Substitutions in a minibinder against AmmeMemoRadiSam system protein A

Target, bacterial AmmeMemoRadiSam system protein A: MKGNSPHVKWAWTVLESFIIQGVYPDIPGSLSTELTSKKAGCFVTLHKKNGDLRGCIGTILPTKDTLAEEIRDNAIAAATRDPRFHPLSKEELNDIIISIDVLSEPHECSVDDLDPIKYGVIVEKGWRRGVLLPNLSEVDTIEKQLKIALMKAGISPDEDYKIYRFTAKRYY

Starting minibinder, 74 residues: MIRLKVEAEANQEEMDKFMEKLIELLKEFFEKLKELGFDELIVEFKLYVDGKLRAFELIFNDRGLRPREYPDLR

In silico complex, binder last:
Amino acid sequence: MKGNSPHVKWAWTVLESFIIQGVYPDIPGSLSTELTSKKAGCFVTLHKKNGDLRGCIGTILPTKDTLAEEIRDNAIAAATRDPRFHPLSKEELNDIIISIDVLSEPHECSVDDLDPIKYGVIVEKGWRRGVLLPNLSEVDTIEKQLKIALMKAGISPDEDYKIYRFTAKRYY
Amino acid sequence: MIRLKVEAEANQEEMDKFMEKLIELLKEFFEKLKELGFDELIVEFKLYVDGKLRAFELIFNDRGLRPREYPDLR
């Protein structure tokens, strides 16, 4: 069972090719035009079937010409370069579920423009950055959303920092 | 493509100074890499700031400088 969306199906193809065979797959001509004609940042998330997080890496702004390429690189990164986890083994592939968030372009905003259900948030000061996706469990107030994002970034609430918001559409 | 890995440890003030300068120098370095025919530089950061890990990547290519990172998914 390899997901319902072309996004997640493509991510599975990438991971099976990379993890099992060591091959960085070319973009097939048969992929949905949604993947091959769209440019966006995305996050690839791996969970174990029991619900535990296994990896999540992504890009806020697109780094590639197509979403297919963005998903390919972020899937590999989520599987092999998330510092919270060891690289995914081929034996683990049977125990994971993939979801993908495709992001809108973020826009600078004020605190009053936030909505933790509708919008993800980015806080930024110089090189320091913290990102939360929208609609996260237990992150139901602007105060909680900002507190967590700032803590992730290592930014004190007393500092001058920039805030951006974005939307994300999740695919399974 | 070049993948560079940077691991460093410092307090917050020292890390801010270091990162500001390093990013400036990495932008200049990428311009030289382009002269050699490379179209992308990826820098993996593992930074321990007062003992707390901050990890992310910076991607330098024709679209500019863009981060790759993990969100807090709790």

The binder's fourth strand pairs with the target backbone at Gly58, and its tail reaches toward target Phe43, Cys56 and Leu133. Its first helix and sheet gather around target Trp127, while a loop meets target Thr63, Lys64 and Asp65. All structures and outcomes here are computed, not measured.

Step 1 is E44D/L47F. Binder Glu44 only grazes target Arg81, and binder Leu47 rests against target Trp127. From the prediction, it seems that the variant binds about as strongly as the starting design, which is retained. Asp44 stays peripheral and Phe47 meets the same tryptophan, so the larger hydrophobic side chain probably adds little.

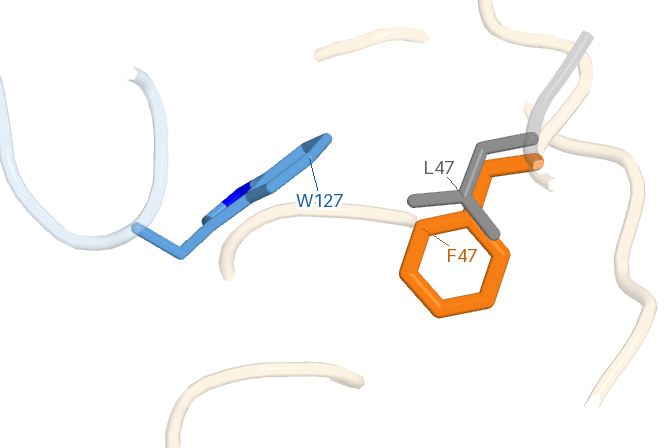
L47F beside target Trp127, with the old side chain gray, the new one orange and target residues blue. In every panel, a dashed line is a polar contact in that particular model; the text follows the consensus of the predictions, so the two can differ.

Step 2 is M15Y/R54F/R66I. Binder Met15 touches target Trp127, and binder Arg54 skims the target around Ala153. Binder Arg66 lies across target Leu61 and Thr63 and hydrogen-bonds to the Pro62 backbone between them. With these substitutions, the modelled binder may well bind less avidly, and they are dropped. Tyr15 bonds to the target's Trp127 backbone and Phe54 meets its Ala153 and Gly154, but Ile66 cannot make the arginine's hydrogen bond. Binder Asp16, Leu47 and Phe56 also lose contacts with Trp127, though others move in. Either disruption could be responsible.

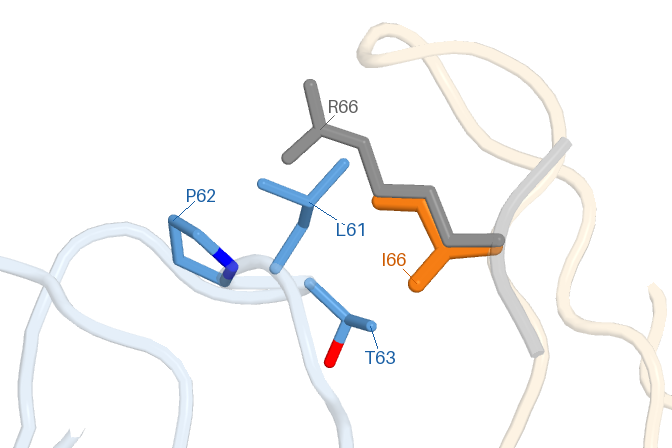
R66I beside target Leu61, Pro62 and Thr63.

Step 3 is E69D. Binder Glu69 pairs with the backbone of target Gly58, touches Ile60 and Val131, and forms a salt bridge with Arg129. If E69D is made, the binder is expected to bind equally well, so the starting design stays. Aspartate gives up the nonpolar contacts but preserves the pairing and salt bridge, which may be why shortening is tolerated.

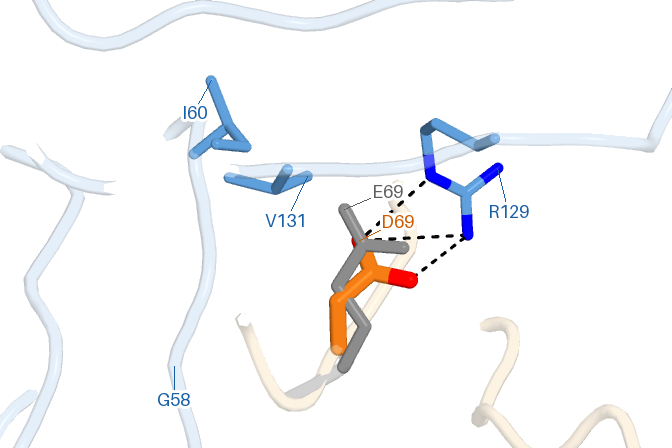
E69D among target Gly58, Ile60, Arg129 and Val131.

Step 4 is P67Y, in the binder's fourth strand, where proline leans on target Arg129. Computed against the best design so far, the outcome is positive for binding, and P67Y is carried forward. Tyr67 still contacts Arg129 and adds a hydrogen bond to the target's Trp127 backbone. A ring with a polar tip plausibly suits this spot, and removing proline may also let the strand settle better.

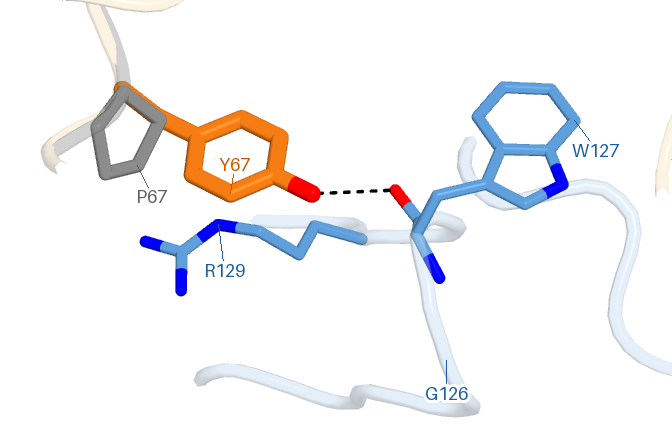
P67Y near target Gly126, Trp127 and Arg129.

Step 5 is R54F/F56Y/P71E. Binder Arg54 now bonds to the backbone of target Ala153, Phe56 touches target Trp127, and Pro71 sits on target Phe43, Cys56 and Leu133. Applied to this binder, the set is predicted to be neutral for binding, and it is not kept. Phe54 and Tyr56 both contact the tryptophan. Glu71 gains backbone hydrogen bonds to target Cys56 and Arg84 and a salt bridge to Lys152. Binder Tyr67 loses its bond to Trp127, however, so gains and losses may cancel.

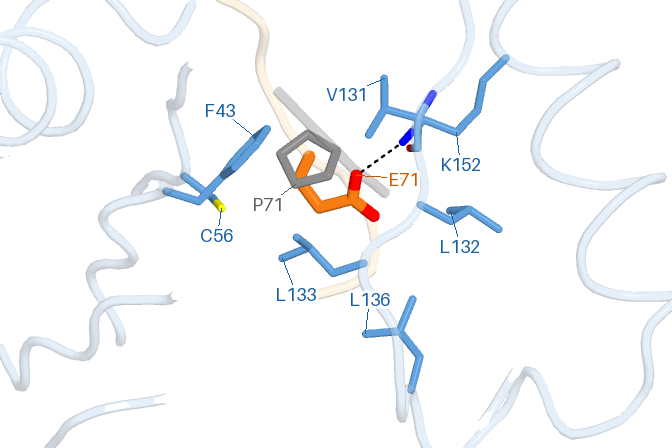
P71E with target residues including Phe43, Cys56 and Lys152.

Step 6 is R63Y/E69I/P71S. Binder Arg63 forms a salt bridge with target Asp65 but lies near the like charge of target Lys39. Binder Glu69 still pairs its charge with target Arg129, and Pro71 still rests on target Phe43, Cys56 and Leu133. It seems from the model that this variant binds more strongly than the best design so far, and all three substitutions are adopted.

Tyr63 hydrogen-bonds to both Lys39 and Asp65 without the repulsion. Ile69 trades its salt bridge for a nonpolar fit against target Phe43 and Val131. Ser71, which has the backbone NH that proline lacks, pairs with target Cys56 and also bonds to Arg84 and the Val131 backbone. Each could help, but none is tested alone.

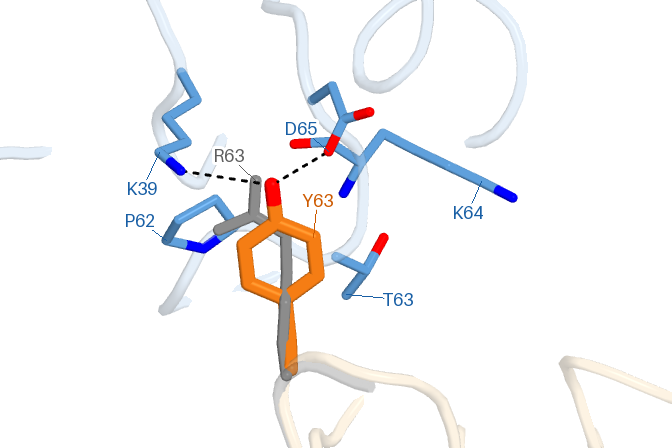
R63Y beside target Lys39 and the loop from Pro62 to Asp65.

Step 7 is L73E, in the binder's tail, where leucine touches target Val139. With L73E, the binder may well bind just as before, according to the prediction, and leucine stays. Glutamate instead hydrogen-bonds to target His47, suggesting that the tail can exchange a nonpolar contact for a polar one.

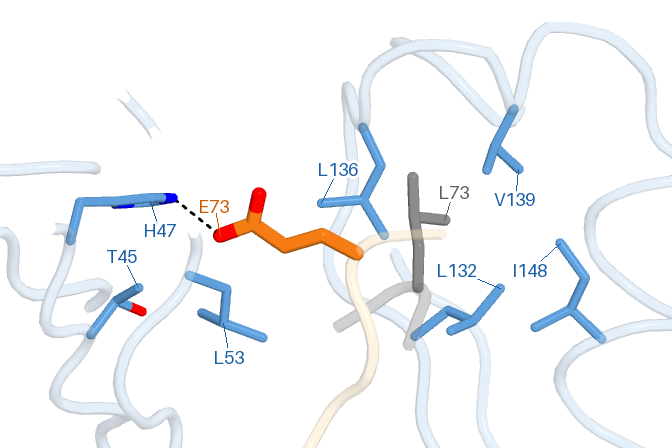
L73E with target residues including His47 and Val139.

Step 8 is Q12T/R54M/R74K. Binder Gln12 touches target Arg128, and Arg54 hovers near target Ala153. The binder's terminal Arg74 lies on target Leu53, its backbone bonding to Arg84 and Lys152. If these substitutions are made, the binder is predicted to bind equally well, and they are set aside. Thr12 and Lys74 largely let go, while Met54 settles against target Trp127, Arg128, Ala153 and Gly154, perhaps compensating.

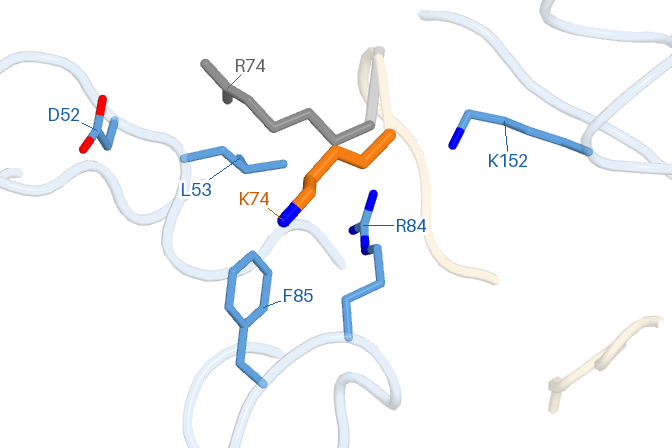
R74K with target residues including Leu53, Arg84 and Lys152.

Step 9 is S71M. Binder Ser71 touches target Phe43 and hydrogen-bonds with Cys56, Arg84 and Val131. The computed outcome against the best design so far is flat for binding, so serine remains. Methionine loses the Val131 bond but spreads over the target's hydrophobic patch, reaching Leu132 and Leu133. Its backbone bonds persist, and they may matter more than the side chain does.

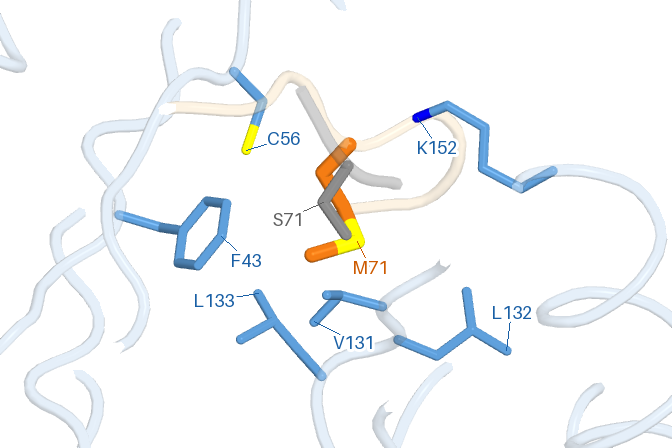
S71M with target residues including Phe43, Cys56 and Val131.

Step 10 is A55V/Y67F. Binder Ala55 touches target Pro83, and Tyr67 hydrogen-bonds to target Arg129 and the Trp127 backbone. Applied to this binder, the pair is predicted to be detrimental to binding and is discarded. Val55 keeps the Pro83 contact and Phe67 still lies on Arg129, but both hydrogen bonds vanish and the binder's tail loses contacts. The missing hydroxyl is a likely cause, although an effect of the bulkier valine cannot be excluded.

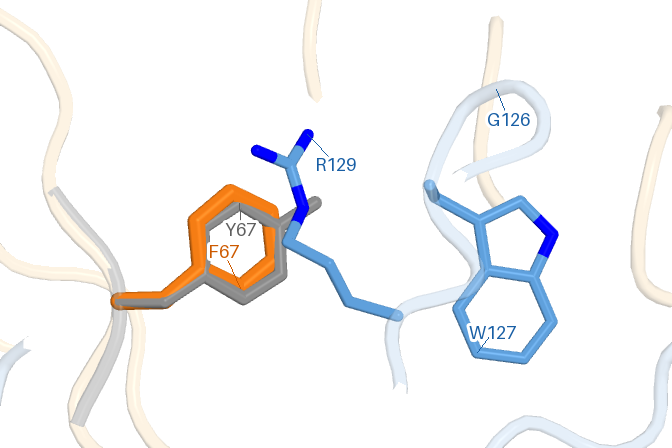
Y67F near target Gly126, Trp127 and Arg129.

Step 11 is Y70P/D72G. Binder Tyr70 lies against target Pro83 and Arg84. Binder Asp72 touches target Leu53 and Cys56, and its backbone bonds to Lys152. It seems that the variant, as modelled, binds more strongly than the best design so far, and both substitutions go forward. Pro70 fits against target Ile57 and Pro83, Gly72 keeps the backbone bond, and binder Leu73 now reaches target Ile148. Less bulk at position 70 or more flexibility at 72 may help the tail seat itself.

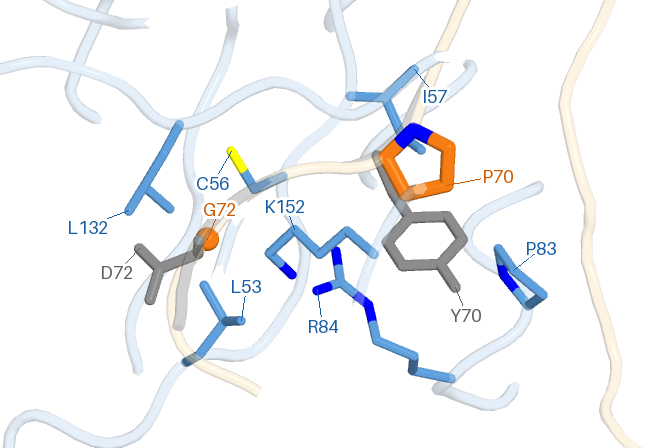
Y70P/D72G with target residues including Ile57, Pro83 and Lys152.

Step 12 is L47F on its own, with binder Leu47 still against target Trp127. With L47F, the modelled binder may well bind just as before, and leucine is retained. Phenylalanine again keeps the tryptophan contact, which suggests that either hydrophobic residue serves.

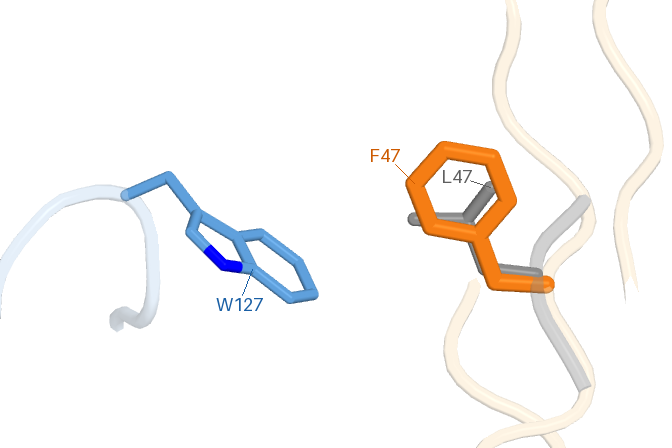
L47F beside target Trp127.

Step 13 is Q12V, in the binder's first helix, where glutamine rests on target Arg128. If Q12V is made, binding is expected to be about equal, and the design is left unchanged. Valine touches the same arginine, so the glutamine's amide appears dispensable.

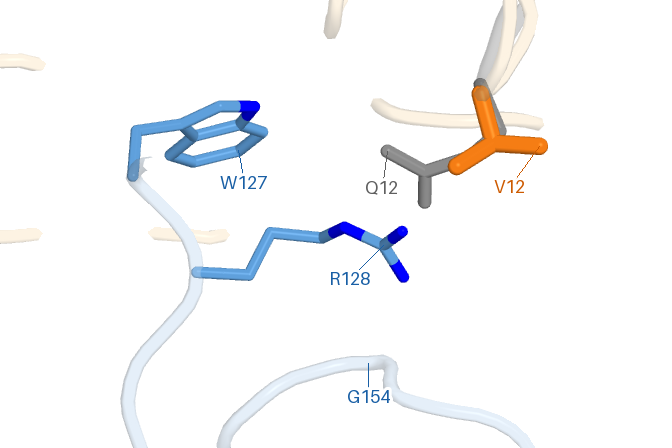
Q12V near target Trp127, Arg128 and Gly154.

Step 14 is Y63L. Binder Tyr63 hydrogen-bonds to target Lys39, Asp65 and the Lys64 backbone. Computed against the best design so far, the outcome is flat for binding, and tyrosine stays. Leucine loses these bonds and keeps only the packing against target Thr63 and Lys64. If this position helped in step 6, removing the arginine is a likelier reason than adding hydrogen bonds.

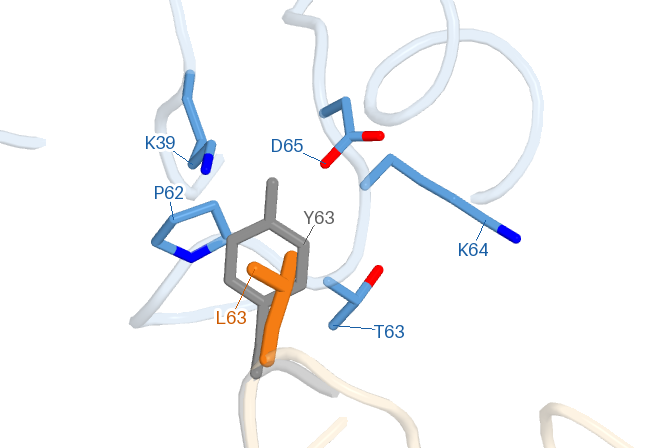
Y63L beside target Lys39 and the loop from Pro62 to Asp65.

Step 15 is P70S, where binder Pro70 contacts target Ile57 and Pro83. Applied to this binder, P70S is predicted to be neutral for binding and is not taken up. Serine makes only glancing contact, so the gain in step 11 probably owes more to removing tyrosine, or to D72G, than to the proline ring.

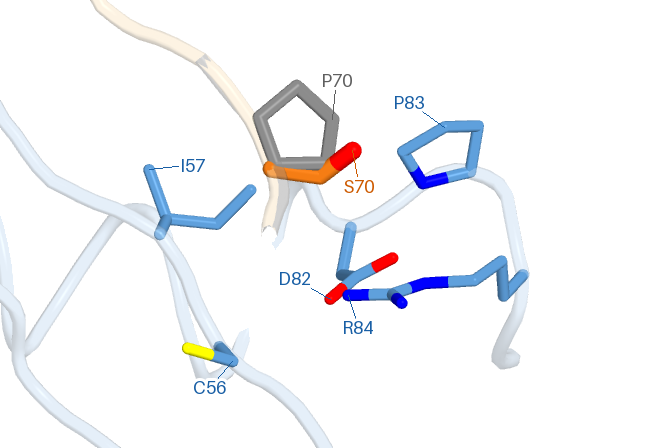
P70S with target residues including Ile57 and Pro83.

The best design overall carries R63Y/P67Y/E69I/Y70P/P71S/D72G. It is predicted to bind far better than the starting design, and its interface is modelled with confidence.

Final sequence: MIRLKVEAEANQEEMDKFMEKLIELLKEFFEKLKELGFDELIVEFKLYVDGKLRAFELIFNDYGLRYRIPSGLR

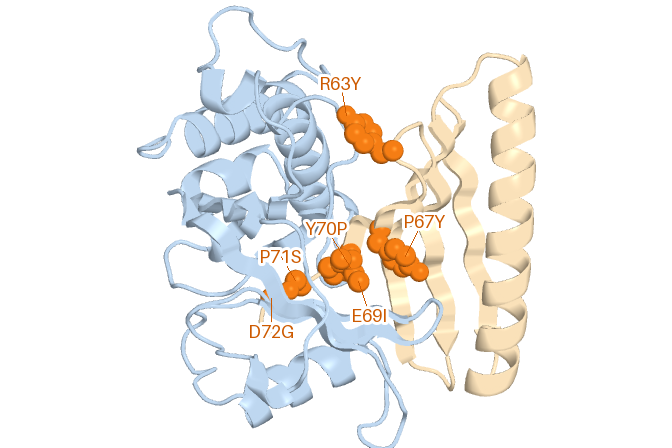
The final complex, with the target pale blue, the binder pale orange and side chains that differ from the start as orange spheres.

The predictions favor a binder whose fourth strand and tail pair with the target backbone at Gly58 and Cys56. The clearest side-chain preference is tyrosine at binder position 67, lying on target Arg129 and bonding to the Trp127 backbone. Favored in combination are an uncharged residue at binder position 63, isoleucine at 69 against target Phe43 and Val131, and a residue with a free backbone NH at 71, either serine or methionine. A small residue at 70 together with glycine at 72 is also preferred.

The models further favor keeping binder Met15, Met19, Leu47 and Phe56 as a hydrophobic cradle for target Trp127, with binder Asp16 and Arg66 supplying polar contacts. The changes to avoid are those that rearrange this cradle or remove the hydrogen bonds of binder Arg66 or Tyr67, though that evidence comes from grouped substitutions. Binder positions 12, 47 and 73 accept the alternatives tried, and extra contacts alone do not reliably improve predicted binding.